Minibinder variants against a winged helix-turn-helix regulator

The target is a winged helix-turn-helix transcriptional regulator from Flavobacteriaceae.

Target sequence: MRYTYKNPENCPVTKIMSVVGGKWKFIILYIIRNSPKRFGQINQFIPSISNKVLTEQLRELEDDKIIQRRVLTDRIPVNVEYSLSAKGKQLVPLIELMGQLGENIS

Starting binder sequence: DELVRLFEESLERFRDALKPFIEPDSADEFAEDARREFRELVGRNGGDMIRVLRILRDRAAASEEPAAQAYKVFVEAMLRIAERRAAQ

All structures and binding changes described here are computed predictions, not measurements.

The first variant puts the mutation A17I in helix 1 of the binder. In short, its predicted binding is far worse. Alanine sits against target P93 and L94. Isoleucine keeps both and reaches target L97, but binder F14 loses L94 and L97. The branched side chain probably crowds a close fit between helices, and the starting design remains the parent sequence.

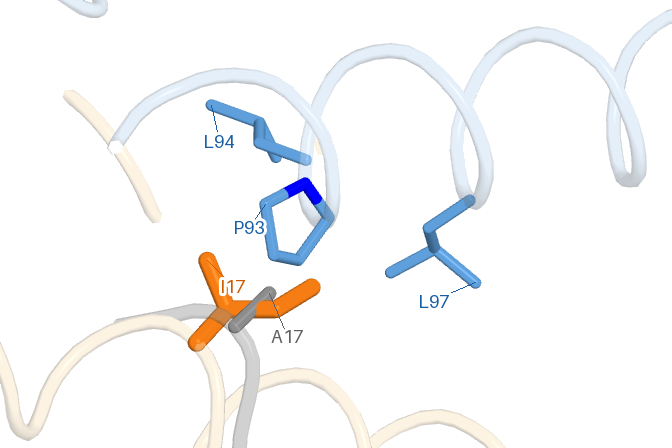
A17I beside target P93, L94 and L97, with the old side chain gray, the new one orange and target residues blue. Dashes in these pictures mark polar contacts in a single prediction; the discussion ignores those that don't recur across predictions.

Variant R13Y/F21I/E23L/F74H gives a large loss of predicted affinity. In the parent sequence, binder R13 hydrogen-bonds to target Q100, binder F21 and E23 pair with the target backbone at K6 and T4, and binder F74 covers target M98 and L101. The variant has no reliable modelled placement, so the loss cannot be traced to one mutation.

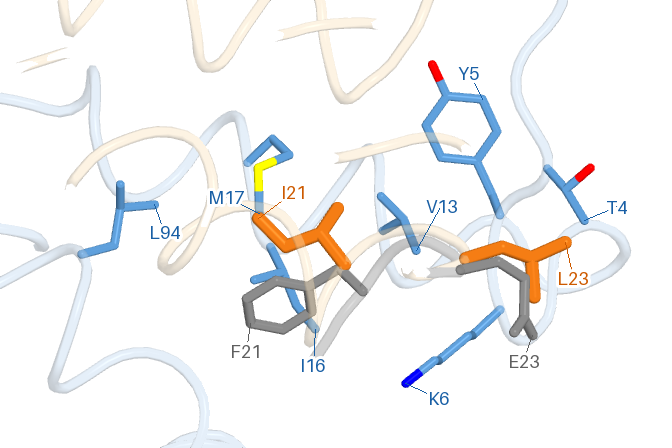
F21I and E23L laid onto the parent pose, near target T4, K6, V13, I16 and M17.

For F30I/D33W/P66V/A70W, predicted affinity declines steeply from the parent sequence. Binder positions 30 and 33 largely let go of target Y3, and position 66 moves from target Y5 to V13. Binder W70 reaches more hydrophobic surface than alanine did, yet both backbone hydrogen bonds to target K6 disappear. The added bulk may push the binder loop around F21 out of place.

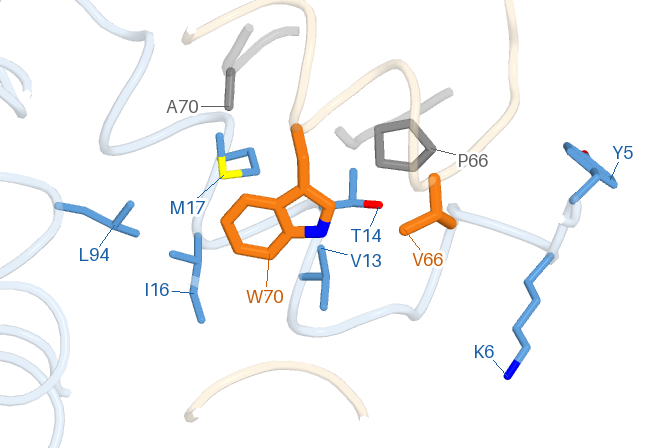
P66V and A70W with target Y5, V13, I16, M17 and L94.

Put briefly, A17V/A70N is predicted to be much worse. The two binder alanines lie against nonpolar target residues, A17 on P93 and L94 and A70 on M17. The variant cannot be positioned with confidence. These spots may have little room for a branched or polar group, though the two effects are not separated.

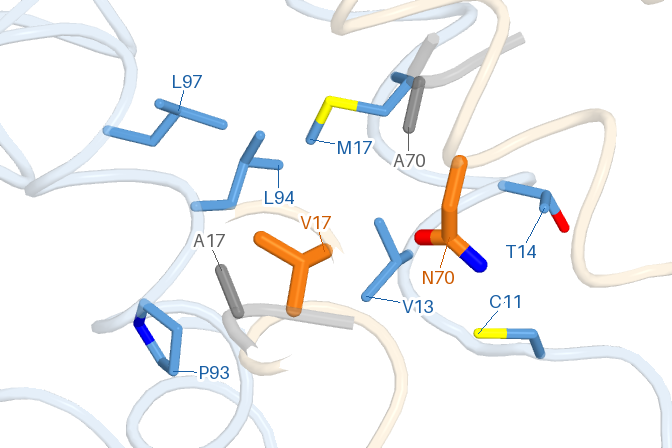
A17V and A70N with target V13, M17, P93 and L94.

Variant D33L shows a loss of predicted affinity. In binder helix 2, aspartate hydrogen-bonds to target Y3 and touches M1, whereas leucine only grazes Y3. Leucine cannot form that bond, which probably matters more than a new contact between binder M78 and target L101.

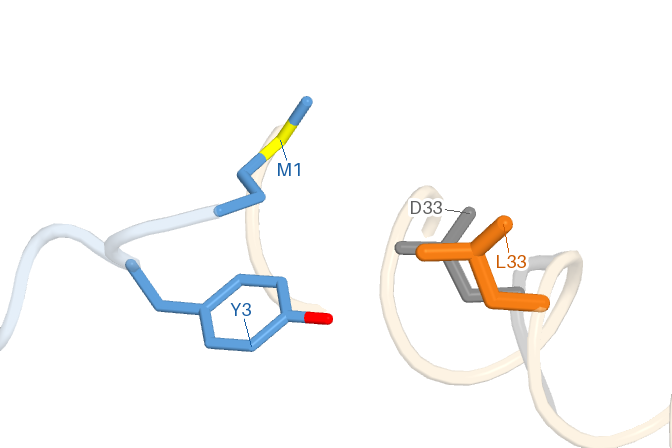
D33L with target M1 and Y3.

For E29R, predicted affinity improves over the parent sequence. Like glutamate, arginine at this helix 2 position rests on target Y3, and it adds a hydrogen bond to the backbone of target R2. Its length and hydrogen-bond donors plausibly help secure the target's N-terminal loop. Elsewhere, binder P66 gains target V13, while binder F14 and V73 lose target L97 and M98, respectively. E29R joins the parent sequence.

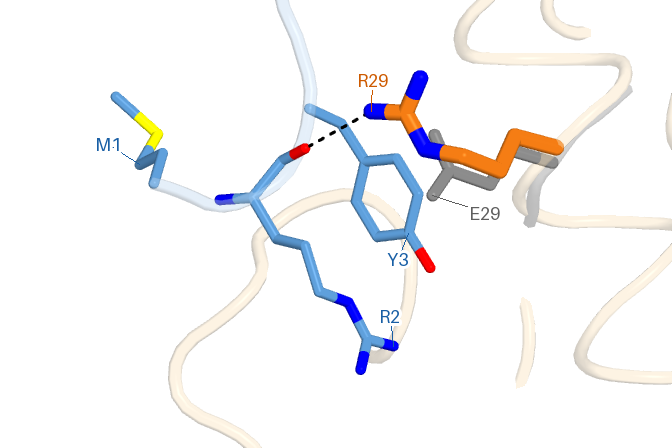
E29R with target M1, R2 and Y3.

The short verdict on A17D/K72L/F74L/R80K is far weaker predicted binding. No dependable pose emerges. Binder K72 and R80 had little or no contact to lose, and binder F74 lay against target L101. Placing a charge beside nonpolar target P93 and L94 makes A17D a plausible cause, but it is not tested alone.

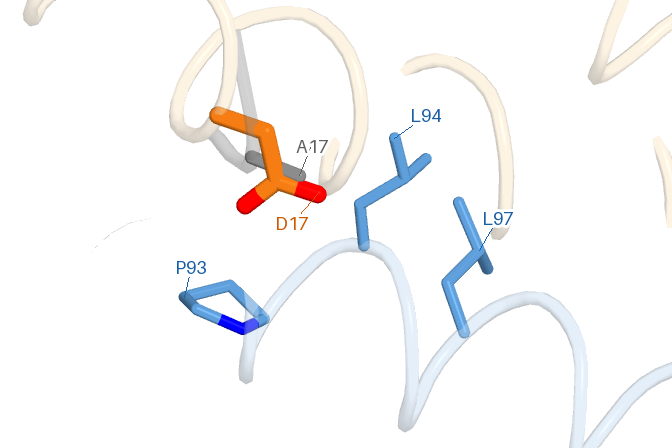
A17D with target P93, L94 and L97.

Variant F21I loses predicted affinity. From the binder loop after helix 1, phenylalanine reaches target I16, Q90 and L91. Isoleucine keeps the backbone bond to target K6 but trades those contacts for V13 alone, suggesting that it is too short to fill the pocket.

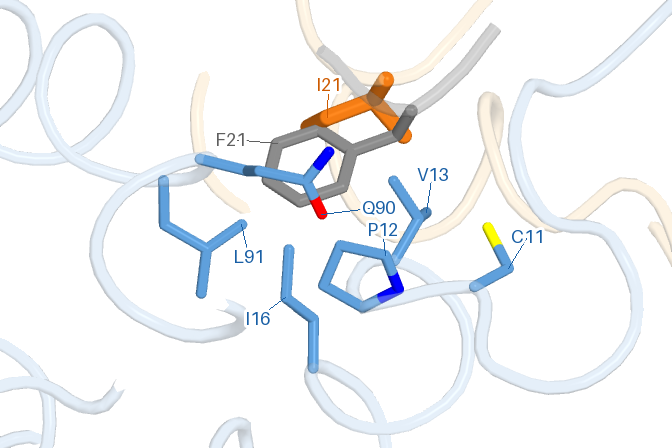
F21I with target V13, I16, Q90 and L91.

With I22A, predicted affinity falls far below that of the parent sequence. Isoleucine in this binder loop lies against target Y3 and Y5, and with alanine the binder's placement becomes uncertain. A methyl group is probably too small to support the two rings.

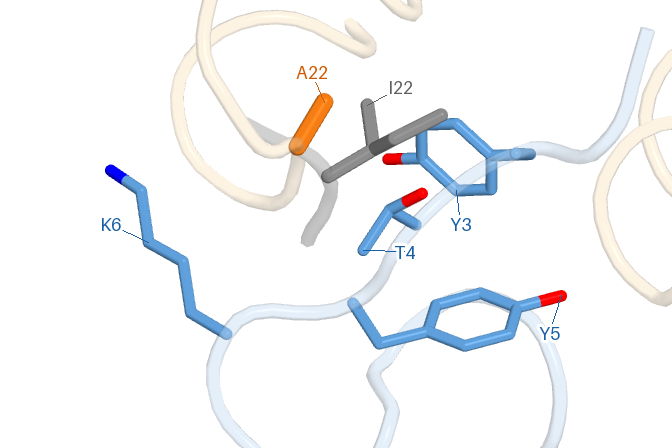
I22A with target Y3, T4, Y5 and K6.

In a word, the prediction for F14L/Q69K is better. Binder position 14 switches from target L94 to L97, while K69 in helix 4 keeps glutamine's contact with target M17 and adds S18. Binder L18 gains target M17 and L94, and binder F21 also meets M17, although binder I22, P66 and V73 give up some contact. The smaller leucine may let its neighbours settle closer, but neither mutation is isolated. Both are carried forward.

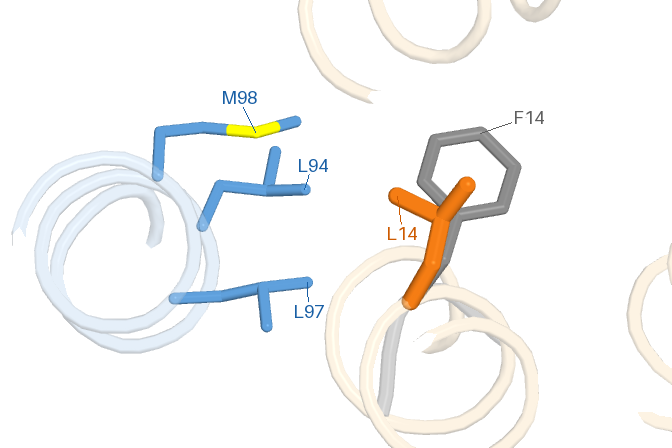
F14L with target L94, L97 and M98.

Variant I22M/N45H/V73P/R84K brings a gain in predicted affinity. Flexible binder M22 spans target Y3 and Y5, where isoleucine had retained only Y5. In helix 4, binder position 73 keeps target V20 and swaps M98 for G21, and position 84 goes from touching target I105 to hydrogen-bonding with its backbone. Binder D33 gains a salt bridge to target R2, while position 45 makes no lasting contact before or after. Credit cannot be divided among the mutations, and all four enter the parent sequence.

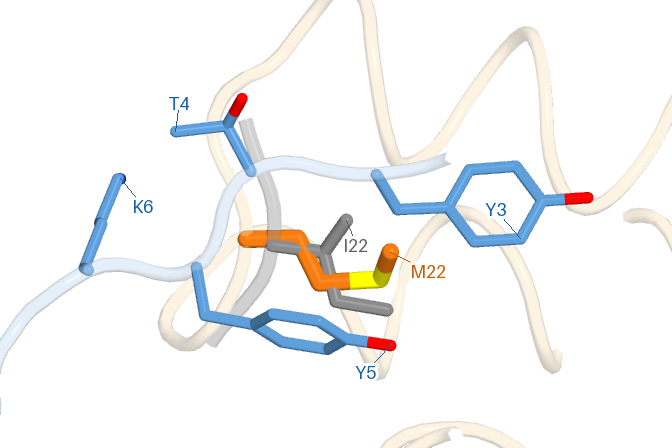
I22M with target Y3, T4, Y5 and K6.

For A70I, predicted affinity declines from the parent sequence. Alanine in binder helix 4 only brushes target M17 and L94, whereas isoleucine presses on both and on V20. The added contacts do not explain the decline, though a preference for a small residue would also fit the variants containing A70W and A70N.

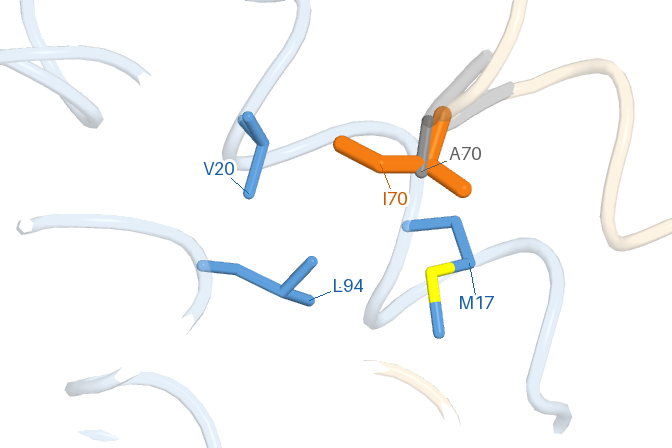
A70I with target M17, V20 and L94.

Summed up, P20M/F21T/A67N/R80Y is predicted to be far worse. In the parent sequence, binder P20 touches target Q90, F21 fills its pocket, A67 lies on target Y5 and R80 meets target I105. The variant's pose is unresolved. Small, polar threonine seems a poor substitute for the ring, but any of the mutations could contribute.

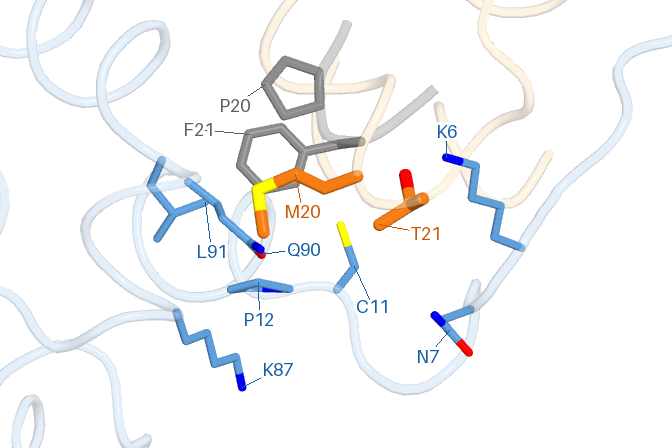
F21T and P20M with target K6, P12, Q90 and L91.

Variant P20L/F21Y/E65W/K69F shows a large loss of predicted affinity. It yields no trustworthy complex, so explanations are tentative. Tyrosine brings a hydroxyl to a mostly nonpolar pocket, and leucine removes proline's restraint on the loop. Bulky rings also replace binder E65, which hydrogen-bonds to target Y5, and binder K69, which rests on target M17.

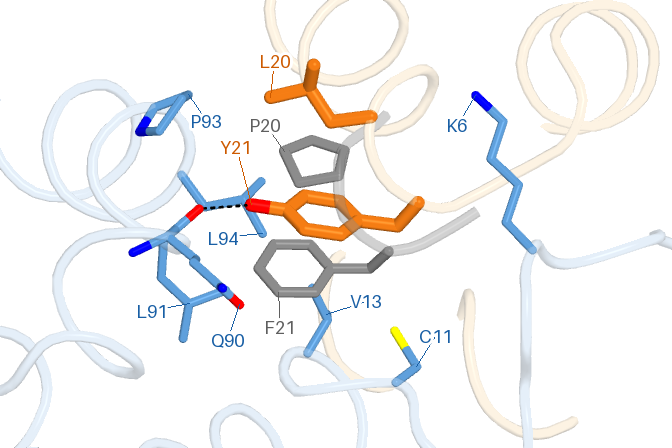
F21Y and P20L with target K6, V13, Q90, L91 and P93.

With P20V/M22L, predicted affinity drops sharply from the parent sequence. Valine keeps proline's contact with target Q90 and adds P93, but leucine holds only target Y5 and misses Y3. Binder F21 also loses target Q90, and binder P73 leaves target V20 and G21. Together, these modest loop mutations appear to shift the wider interface.

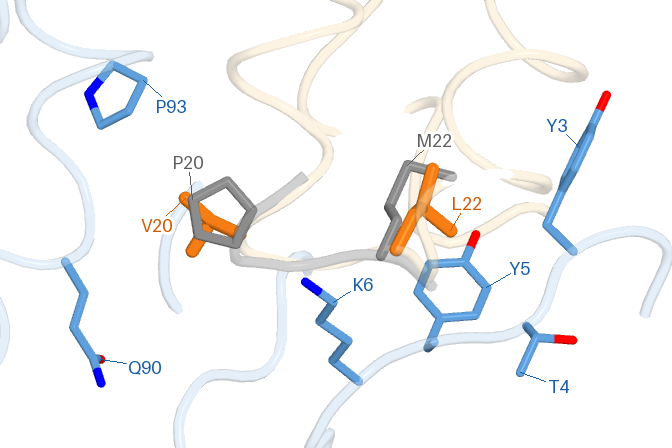
M22L and P20V with target Y3, Y5, Q90 and P93.

In brief, F21W/D33W is much worse in predicted binding. Binder W21 still reaches target Q90 and L91, but exchanges I16 and M17 for V13 and loses its backbone bond to K6. Binder W33 gives up the salt bridge to target R2 and the hydrogen bond to Y3. Bonds from binder K19 and S26 also vanish, suggesting a broadly loosened hold on the target's N-terminal loop.

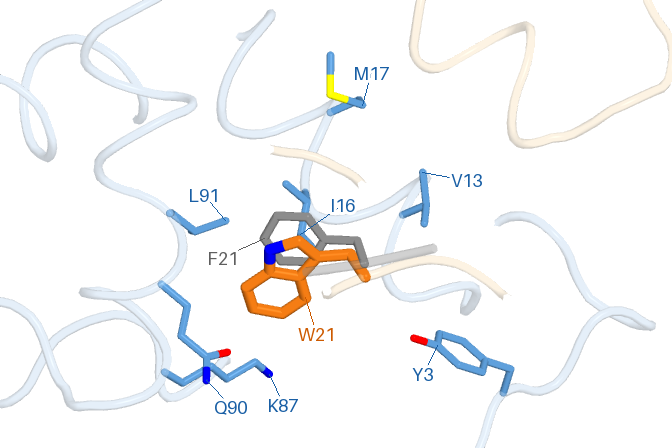
F21W with target V13, I16, M17, Q90 and L91.

Variant M22Y gives a large loss of predicted affinity. Tyrosine touches target Y3 and Y5, as methionine does, but its neighbours rearrange. A backbone bond to target K6 passes from binder K19 to P20, which leaves target Q90, and binder F21 trades target I16 for P12. The rigid ring probably fits only by displacing the loop.

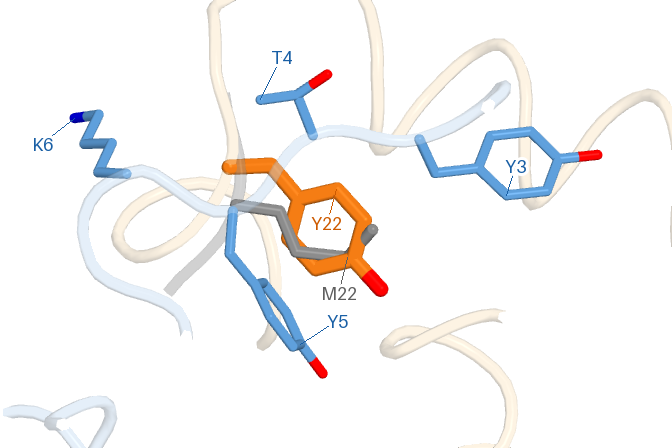
M22Y with target Y3, T4, Y5 and K6.

The best design overall carries F14L/I22M/E29R/N45H/Q69K/V73P/R84K. It is predicted to bind far better than the starting design, and its interface is modelled with confidence.

Final binder sequence: DELVRLFEESLERLRDALKPFMEPDSADRFAEDARREFRELVGRHGGDMIRVLRILRDRAAASEEPAAKAYKPFVEAMLRIAEKRAAQ

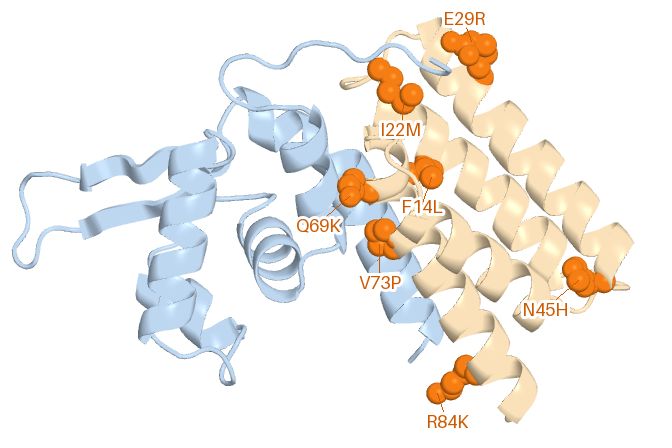
The final complex, with the target pale blue, the binder pale orange and side chains that differ from the start as orange spheres.

The predictions favor a binder that holds the target's N-terminal loop while covering the hydrophobic faces of its helices. Binder K19, F21 and E23 make backbone hydrogen bonds to target K6 and T4. Phenylalanine is preferred at binder position 21, for the pocket of target I16, M17, Q90 and L91. Position 22 suits a nonaromatic hydrophobic chain that can span target Y3 and Y5, such as methionine. Beside target R2 and Y3, the favored binder residues are polar, with arginine at 29 and aspartate at 33. Binder L14, P73, F74 and A77 supply nonpolar contact with the target helices, although their separate contributions are untested.

The predictions also favor keeping alanine at binder positions 17 and 70 and, less certainly, proline at 20, which is only changed alongside other residues. They disfavor alanine or tyrosine at 22, hydrophobic replacements for D33, and extra bulk that gains local contacts while disturbing the backbone bonds to the target loop.